The target is a pyridoxamine 5'-phosphate oxidase N-terminal domain-containing protein from Pseudonocardiaceae.

Target sequence: MTANSGPAPRTLTDDELVELLGKQRFGVLATVKRSGHPHLSTVLYQWDAKERVIRVSTTADRLKARQIRANPRVALHVSGPDVWSFAAVEGDAELVETTDGPDLAPDRRLTITFPATRLYGTALDVGPQAGG

Starting minibinder: SEKLEELRQLIKEFKKLVDYILEEIKKEGGSSESFKDALRAAEEFEKYVKDFESKGGNDEEAAYLAIRAFEEFMDAANDFAYEIAEEREQ

Predicted structure:
Amino acid sequence: MTANSGPAPRTLTDDELVELLGKQRFGVLATVKRSGHPHLSTVLYQWDAKERVIRVSTTADRLKARQIRANPRVALHVSGPDVWSFAAVEGDAELVETTDGPDLAPDRRLTITFPATRLYGTALDVGPQAGG
Amino acid sequence: SEKLEELRQLIKEFKKLVDYILEEIKKEGGSSESFKDALRAAEEFEKYVKDFESKGGNDEEAAYLAIRAFEEFMDAANDFAYEIAEEREQ
């Protein structure tokens, strides 16, 4: 226990992480380049709390889609509503065809789908009790 | 309804993002597929937003189509930005 470090980060509970994911709309998706370095892109995501799955819409020719096809390991970083909190989701992604009908998507859209095999995050406790 | 109000607010925010990002990528310019895709998706987005607004912001399907066009725009704009960064490293 460190007494002199100031307010420490706390880990978020599963309920807090699920709530954060459900309230936010954008995240940074990390995919793996052929070189092994991460590729980062800002995405609009959907969180399915029941299935515990992240979904991101894309098309087959996008860099993130090509990278996932070669290496399915992905992560999503989602910042909370303040700078003190975040959720991170890790999983192995699949590319699933999105069937919205021919007239709505002439370029066949794919859904990047990955389960939250690991879900974690932290926050700083900076509310009214944060040292007065 | 509360859901429709959330959609109206979301589309308003997306419109600001598309306007800003589109201006930035047009300054850069280009002829790549991702650049063309971003322009096309922005046009689609603006069309569906106009449709949504013409129906008083009460048509969930129009909102959904606008959101789909926004997703495509962000995808293409992200790829375009990456391509430009690679070109400048040469």
């Amino acid at each position: 226990m460190t007494a002199n470090s100031g307010p420490a980060p706390r880990t978020l509970t599963d309920d807090e992480l699920v709530e954060l994911l459900g309230k936010q709309r954008f995240g940074v998706l990390a995919t793996v380049k052929r070189s092994g370095h991460p590729h980062l892109s800002t995405v609009l995501y959907q969180w399915d709390a029941k299935e515990r799955v992240i979904r991101v819409s894309t098309t087959a020719d996008r860099l993130k889609a090509r990278q996932i096809r070669a290496n399915p390991r992905v992560a999503l970083h989602v910042s909370g509503p303040d700078v003190w909190s975040f959720a991170a989701v890790e999983g192995d992604a699949e590319l699933v065809e999105t069937t919205d009908g021919p007239d709505l998507a002439p370029d066949r859209r794919l859904t990047i789908t990955f389960p939250a095999t690991r879900l974690y995050g932290t926050a700083l406790d900076v509310g009214p009790q944060a040292g007065g | 309804s509360e859901k429709l109000e959330e959609l109206r607010q979301l589309i308003k925010e997306f419109k600001k993002l598309v306007d800003y990002i589109l201006e930035e990528i047009k300054k850069e310019g280009g002829s790549s597929e991702s650049f063309k895709d971003a322009l096309r998706a922005a046009e689609e987005f603006e069309k569906y937003v106009k449709d949504f607004e013409s129906k008083g912001g009460n048509d969930e399907e129009a909102a959904y189509l606008a959101i789909r066009a926004f997703e495509e725009f962000m995808d293409a704009a992200n790829d375009f930005a990456y391509e430009i960064a690679e070109e400048r490293e040469q």

All structures and binding outcomes here are computed predictions, not measurements.

## Mutant 1

With Ile25Val in the binder's helix 1 and Glu71Gln and Tyr82Glu in helix 3, predicted affinity falls below that of the starting design, which serves as the reference. In the reference, Glu71 rests against the target's Leu44 and Tyr82 against His39 and Leu63, while Ile25 makes no lasting contact. The mutant has no reliable pose, but losing the aromatic ring probably leaves His39 and Leu63 less well covered.

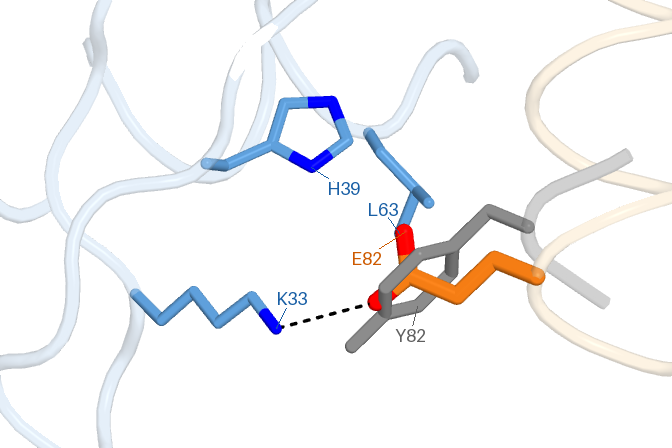
Tyr82Glu beside target Lys33, His39 and Leu63, with the old side chain gray, the new one orange and target residues blue. Throughout, dashed lines are the polar contacts of just the one model drawn; the discussion ignores those that don't recur across predictions.

## Mutant 2

Ser34Thr, Asp37Glu and Arg40Lys in helix 2, with Leu65Val in helix 3, are predicted to destabilize the complex. In the reference, Asp37 forms a salt bridge with the target's Arg62, which Ser34 grazes, and Leu65 touches target Leu104. These replacements preserve charge and polarity, so altered reach may matter, although the mutant's placement is too uncertain to tell.

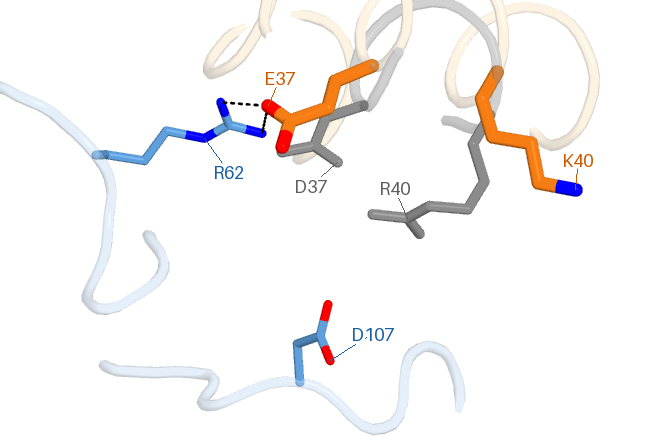
Asp37Glu and Arg40Lys with target Arg62 and Asp107.

## Mutant 3

Arg68Gln, Asp75Glu and Tyr82Ser, all in helix 3, lower predicted affinity sharply. The reference's Asp75 hydrogen-bonds to the target's Thr58 and pairs with Lys64 and Arg109, an arrangement that a longer acid may not fit. Serine also lacks the surface of Tyr82. Any benefit from removing the positive Arg68 near target Arg109 is hidden, and no dependable pose emerges.

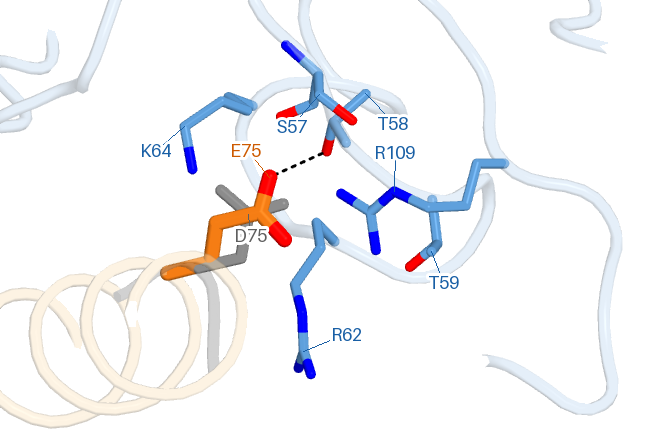
Asp75Glu among target Thr58, Arg62, Lys64 and Arg109.

## Mutant 4

Leu10His in helix 1 and Asp79Tyr in helix 3 are predicted to be very harmful. Leu10 originally lies against the target's Arg25, while Asp79 pairs with Arg62 and hydrogen-bonds to the Leu63 backbone. The mutant cannot be placed reliably, but a bulky, neutral tyrosine seems a poor substitute for this compact acid.

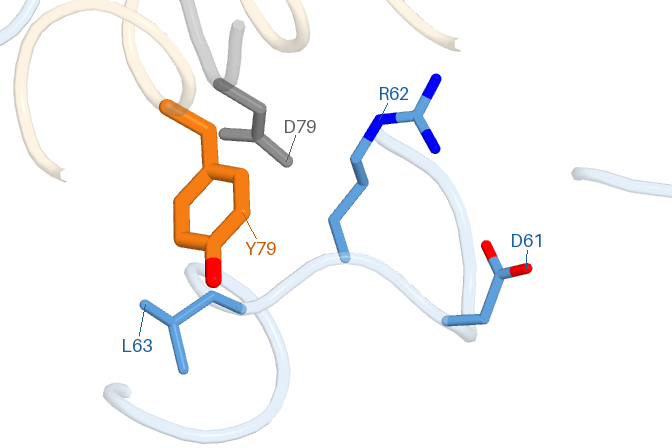
Asp79Tyr near target Asp61, Arg62 and Leu63.

## Mutant 5

When Asp37Glu in helix 2 accompanies Tyr64Glu in helix 3, predicted affinity falls. The binder's Tyr64 has no persistent target contact in the reference, so a disturbed bridge between Asp37 and target Arg62 is one possible cause. With the pose unresolved, the added negative charge is just as plausible.

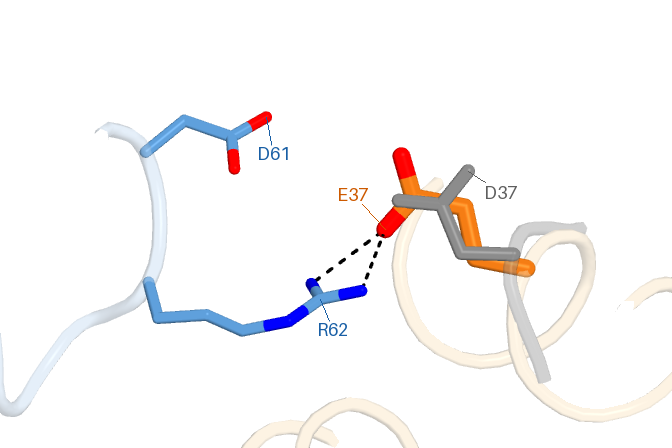
Asp37Glu beside target Asp61 and Arg62.

## Mutant 6

Ala41Phe and Tyr48Phe in helix 2, with Leu65Tyr and Asn78Asp in helix 3, are predicted to stabilize the complex. Positions 41 and 48 previously made no sustained contact. Now Phe41 meets the target's Leu104 and Ala105, Phe48 meets Pro102, and Tyr65 shifts from Leu104 to Gly101 and Pro102. Position 78 exchanges a hydrogen bond to the target's Thr42 backbone for contact with Ser41 and a salt bridge to Lys64.

Aromatic cover for the nonpolar loop residues and the new charge pair plausibly outweigh the salt bridges lost by the binder's Glu72 and Asp79. No single replacement can be credited, and all four enter the new reference.

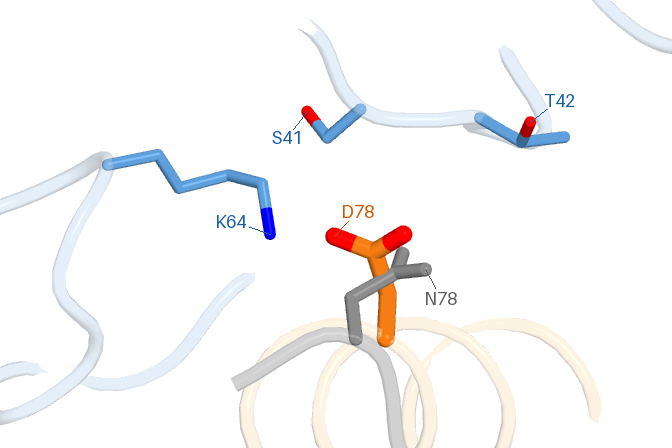
Asn78Asp with target Ser41, Thr42 and Lys64.

## Mutant 7

Predicted affinity drops steeply with Glu71Asp and Asp78Tyr in helix 3. In the reference, Glu71 touches the target's Leu44 and hydrogen-bonds to Gln46 and Ser57. Aspartate may be too short for these partners, and tyrosine cannot retain the salt bridge from Asp78 to target Lys64. No trustworthy pose is available to check this.

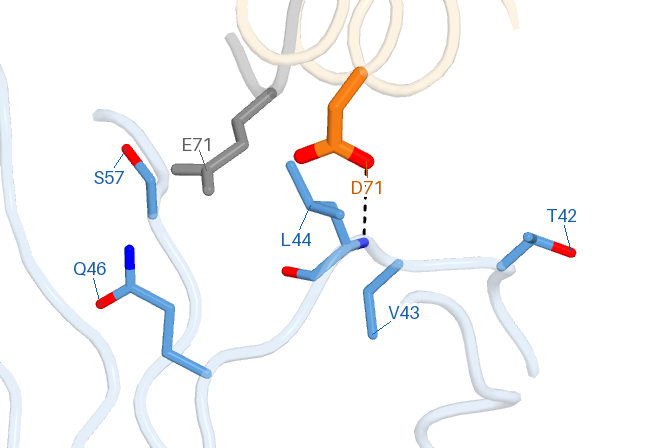
Glu71Asp near target Leu44, Gln46 and Ser57.

## Mutant 8

Tyr65Phe and Glu71Tyr in helix 3 are predicted to destabilize the complex severely. Phenylalanine keeps the ring that contacts the target's Gly101 and Pro102 in the reference. The more drastic change at 71 is therefore the likelier cause, since a rigid ring may not suit the site beside target Leu44, Gln46 and Ser57. The binding geometry remains uncertain.

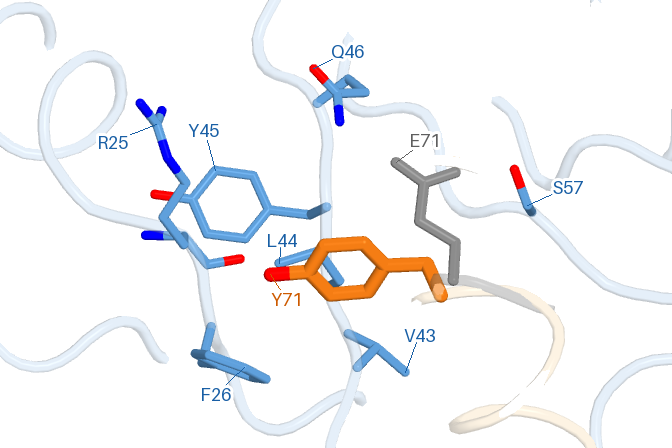
Glu71Tyr, overlaid on the reference pose, near target Leu44, Gln46 and Ser57.

## Mutant 9

Asp37Glu and Phe41Arg in helix 2, with Tyr64Phe and Arg68Lys in helix 3, bring a large fall in predicted affinity. The reference's Tyr64 hydrogen-bonds to the target's Asp100, and Arg68 bonds to Ser57 and pairs with Asp100. Phenylalanine lacks the hydroxyl, and lysine offers fewer hydrogen-bonding options. Arg41 also puts a charge where a ring covered target Leu104 and Ala105. Without a settled pose, these possible costs cannot be separated.

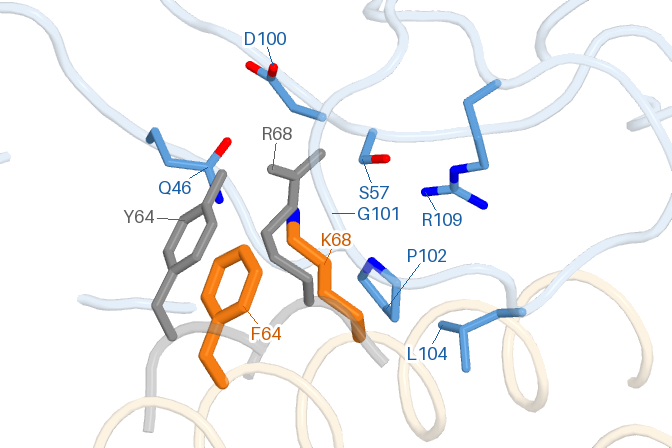
Arg68Lys and Tyr64Phe near target Ser57, Asp100, Gly101 and Pro102.

## Mutant 10

With Phe14Met in helix 1, Glu33Lys in helix 2 and Tyr64Gln in helix 3, predicted affinity rises sharply. Position 33 switches its salt bridge from the target's Arg108 to Asp107, though it now lies near the positive Arg62. Gln64 contacts target Pro102 in place of Asp100 and Gly101.

Met14 only brushes the target's Phe26, whereas Phe14 lay against both Phe26 and Leu44. However, the binder's Leu10 and Leu17 now reach Phe26, and Phe48 reaches Leu104. Better overall seating may contribute, but these exchanges do not clearly explain so large a gain. This mutant becomes the reference.

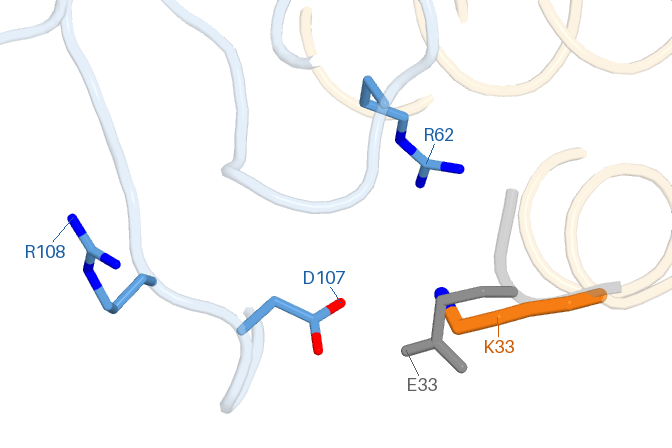
Glu33Lys among target Arg62, Asp107 and Arg108.

## Mutant 11

Arg40Asn in helix 2, with Ala69Met, Asp78Thr and Tyr82Gln in helix 3, is predicted to be strongly harmful. In the reference, Arg40 hydrogen-bonds to the target's Leu104 backbone, Asp78 engages His39 and Lys64, and Tyr82 lies against Lys33, His39 and Leu63. The replacements give up reach, charge and aromatic surface, respectively, which may explain why no convincing pose is found.

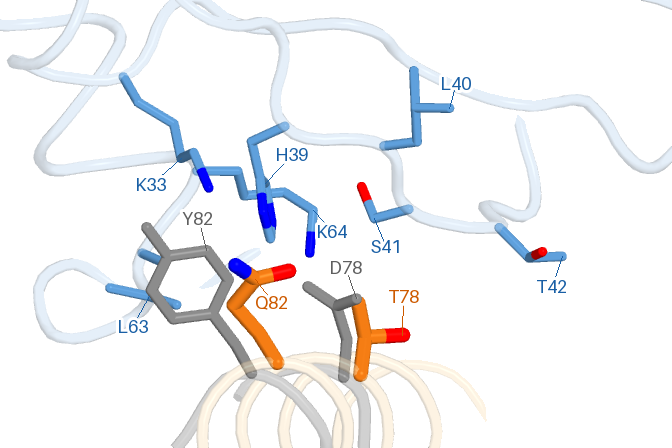
Asp78Thr and Tyr82Gln near target Lys33, His39, Ser41, Leu63 and Lys64.

## Mutant 12

Ala76Leu and Tyr82Ile in helix 3 lower predicted affinity. Leu76 makes fuller contact with the target's Arg62 than alanine did, and Ile82 keeps His39 and Leu63 but misses target Lys33. The binder's Glu72 gains bonds to Thr59 and Arg62, while its Lys33 and Asp37 lose their salt bridges. Nonpolar character alone may not replace the broad tyrosine ring.

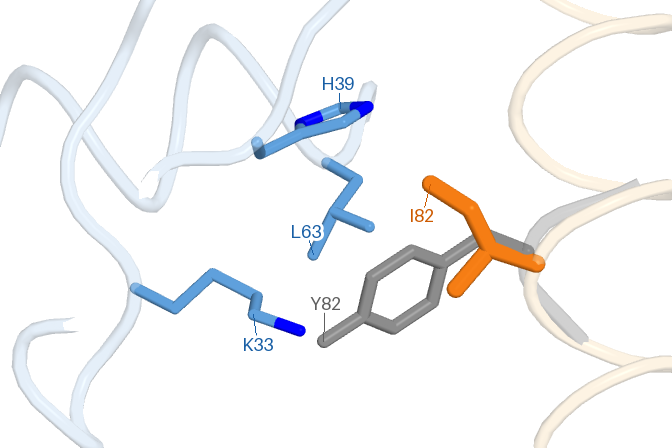
Tyr82Ile beside target Lys33, His39 and Leu63.

## Mutant 13

Phe48Leu in helix 2 and Gln64Arg, Arg68Gln and Phe70Tyr in helix 3 are predicted to destabilize the complex greatly. Leu48 retains contact with the target's Leu104, and Arg64 gains a salt bridge to Asp100. Gln68 hydrogen-bonds to target Arg109, relieving a like-charge pairing, but loses arginine's bond to the Pro102 backbone. Tyr70 scarcely reaches target Phe26 and leaves Leu44, both of which Phe70 contacted. The binder's Leu17, Tyr65 and Met74 also lose contacts, so poorer packing probably outweighs the polar gains.

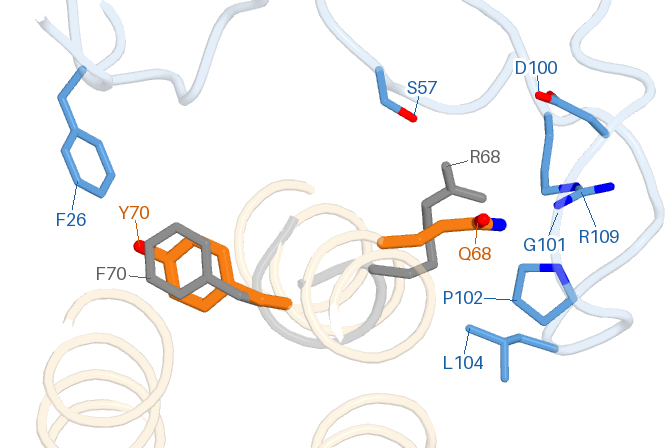
Arg68Gln and Phe70Tyr with target Phe26, Pro102, Leu104 and Arg109.

## Mutant 14

Lys33Arg in helix 2, with Glu71Pro and Tyr82Trp in helix 3, sends predicted affinity far down. Arginine keeps the charge that pairs with the target's Asp107, and tryptophan remains aromatic. Proline is the leading suspect, because it lacks the backbone NH needed within a helix and could distort the segment facing target Leu44. The mutant's pose is undetermined.

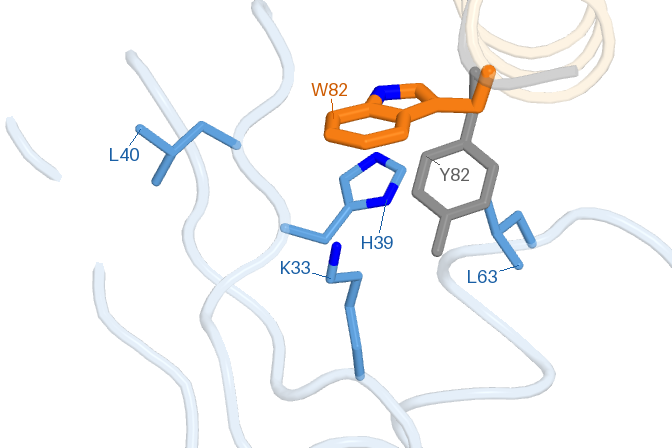
Tyr82Trp near target Lys33, His39 and Leu63.

## Mutant 15

Ala69Met, Phe70Tyr and Asp75Gln in helix 3 are predicted to do considerable harm. Met69 extends alanine's slight contact with the target's Leu104, but Tyr70 keeps only Leu44 and loses Phe26. Gln75 still hydrogen-bonds to Thr58 and adds the Ser57 backbone, yet forfeits the salt bridge to target Lys64. The added contacts apparently do not make up for the lost charge and packing.

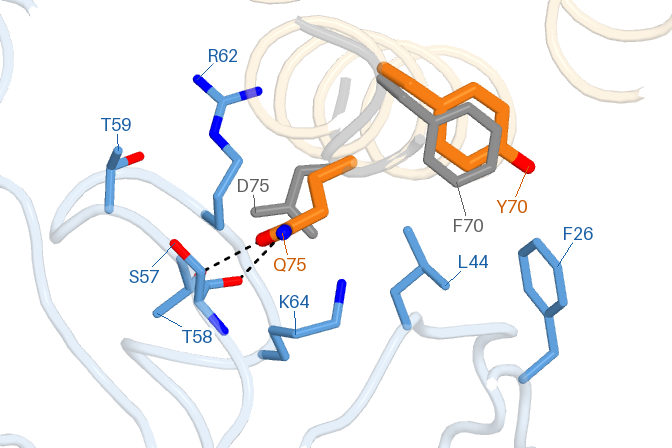
Asp75Gln and Phe70Tyr with target Phe26, Leu44, Ser57, Thr58 and Lys64.

## Mutant 16

Predicted affinity falls steeply with Glu44Asp in helix 2 and Phe70Trp, Asp78Tyr and Asp79Gln in helix 3. Asp44 loses a marginal contact with the target's Leu104, while Trp70 adds Val43 to its neighbors. Tyr78 hydrogen-bonds to target Thr42 but gives up His39 and Lys64. Gln79 loses the bond to the Leu63 backbone and only skims that loop and its surroundings. Removing both acids near the target's Arg62 and Lys64 is a likely cost.

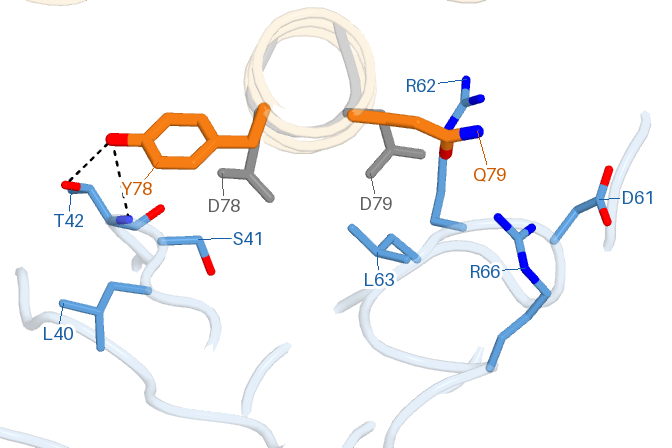
Asp78Tyr and Asp79Gln near target Ser41, Thr42, Arg62 and Leu63.

## Mutant 17

Arg68Gln, Glu71Leu, Glu72Ser and Asp79Phe in helix 3 are predicted to be markedly destabilizing. In the reference, Arg68 bonds to the target's Pro102 backbone, Glu71 touches Leu44, Glu72 pairs with Arg109, and Asp79 bonds to the Leu63 backbone. No credible pose results, plausibly because a helix stripped of these acids complements the target's basic residues poorly.

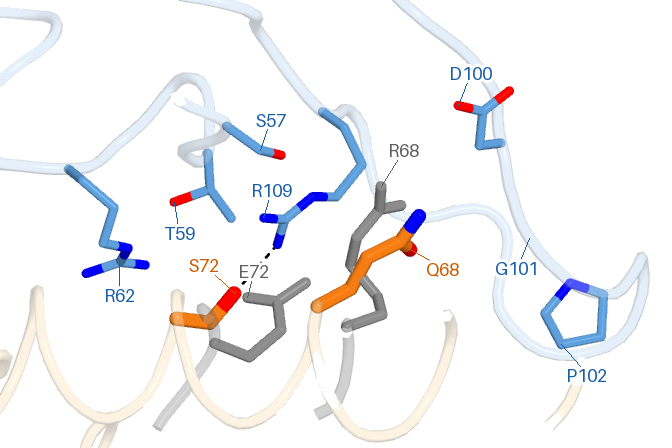
Arg68Gln and Glu72Ser near target Arg62, Pro102 and Arg109.

## Mutant 18

Asp37Leu in helix 2, with Arg68Ile, Phe70Met and Glu72Ile in helix 3, greatly reduces predicted affinity. Leu37 trades the salt bridge to the target's Arg62 for contact with Pro106, and Ile72 touches Thr59 and Arg109 without pairing. Ile68 keeps only a nonpolar contact with target Pro102, and Met70 keeps Phe26 but loses Leu44. Hydrophobic contact seems an inadequate substitute for these polar interactions.

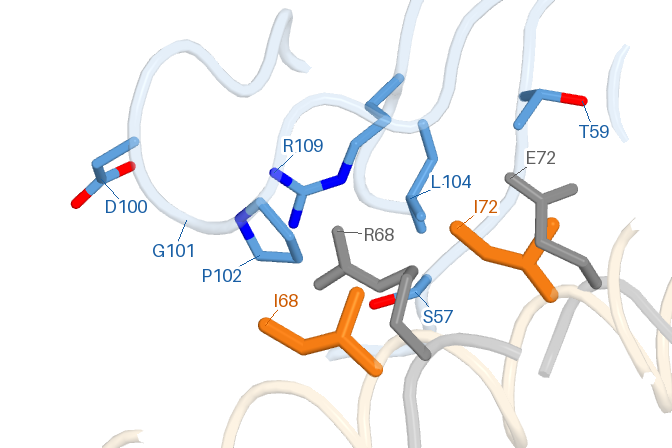
Arg68Ile and Glu72Ile with target Thr59, Pro102 and Arg109.

## Mutant 19

With Leu17Met in helix 1 and Glu72Asp in helix 3, predicted affinity rises. Both positions keep their target partners: Met17 rests against Phe26, and Asp72 pairs with Arg109. Elsewhere, the binder's Lys33 gains a salt bridge to Asp61 and Phe41 reaches Ala105, although Asp37 also approaches the like-charged Asp61. Mutant 13 shows the same shifts, so they do not explain the gain by themselves. Both replacements are kept.

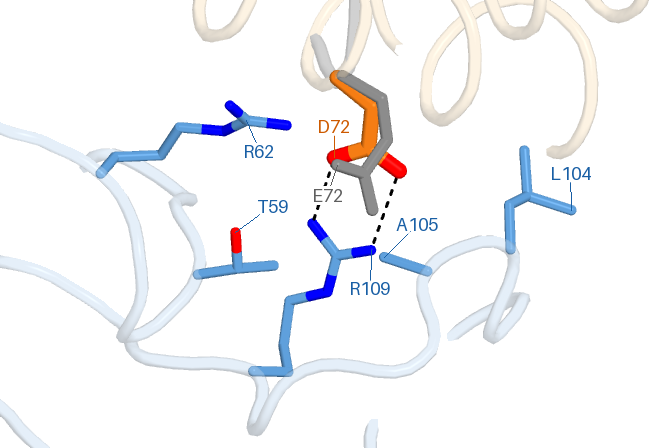
Glu72Asp near target Thr59, Arg62 and Arg109.

## What the predictions favor

Mutant 19 is the best design overall, with a confidently modelled interface and much higher predicted affinity than the start. It combines the replacements of mutants 6, 10 and 19.

Final sequence: SEKLEELRQLIKEMKKMVDYILEEIKKEGGSSKSFKDALRFAEEFEKFVKDFESKGGNDEEAAQYAIRAFEDFMDAADDFAYEIAEEREQ

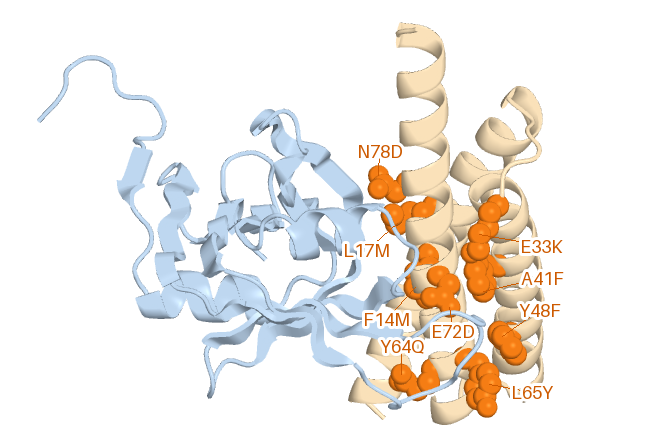
The final complex, with the target pale blue, the binder pale orange and side chains that differ from the start as orange spheres.

Every mutant carries several replacements, so preferences at individual positions are inferences. The predictions favor short acids along helix 3, facing the target's basic residues: Asp72 for Arg109, Asp75 and Asp78 for Lys64, and Asp79 for Arg62 and the Leu63 backbone. In helix 2, Asp37 also pairs with Arg62, while Lys33 suits the target's Asp61 and Asp107.

The target's loop from Asp100 to Ala105 is best served by the binder's aromatic Phe41, Phe48 and Tyr65, with Arg40 and Arg68 bonding to its backbone. Arg68 is favored despite its proximity to target Arg109. The target's Phe26 takes nonpolar contacts from Leu10, Met17 and Phe70. Glu71 is preferred beside target Leu44, and Tyr82 against target Lys33, His39 and Leu63.

The predictions disfavor neutralizing or lengthening the interface aspartates, placing proline within helix 3, and replacing Arg68, Phe70, Glu71 or Tyr82, even with similar residues. Added hydrophobic bulk appears most useful against the target's nonpolar loop residues, where it displaces no salt bridge.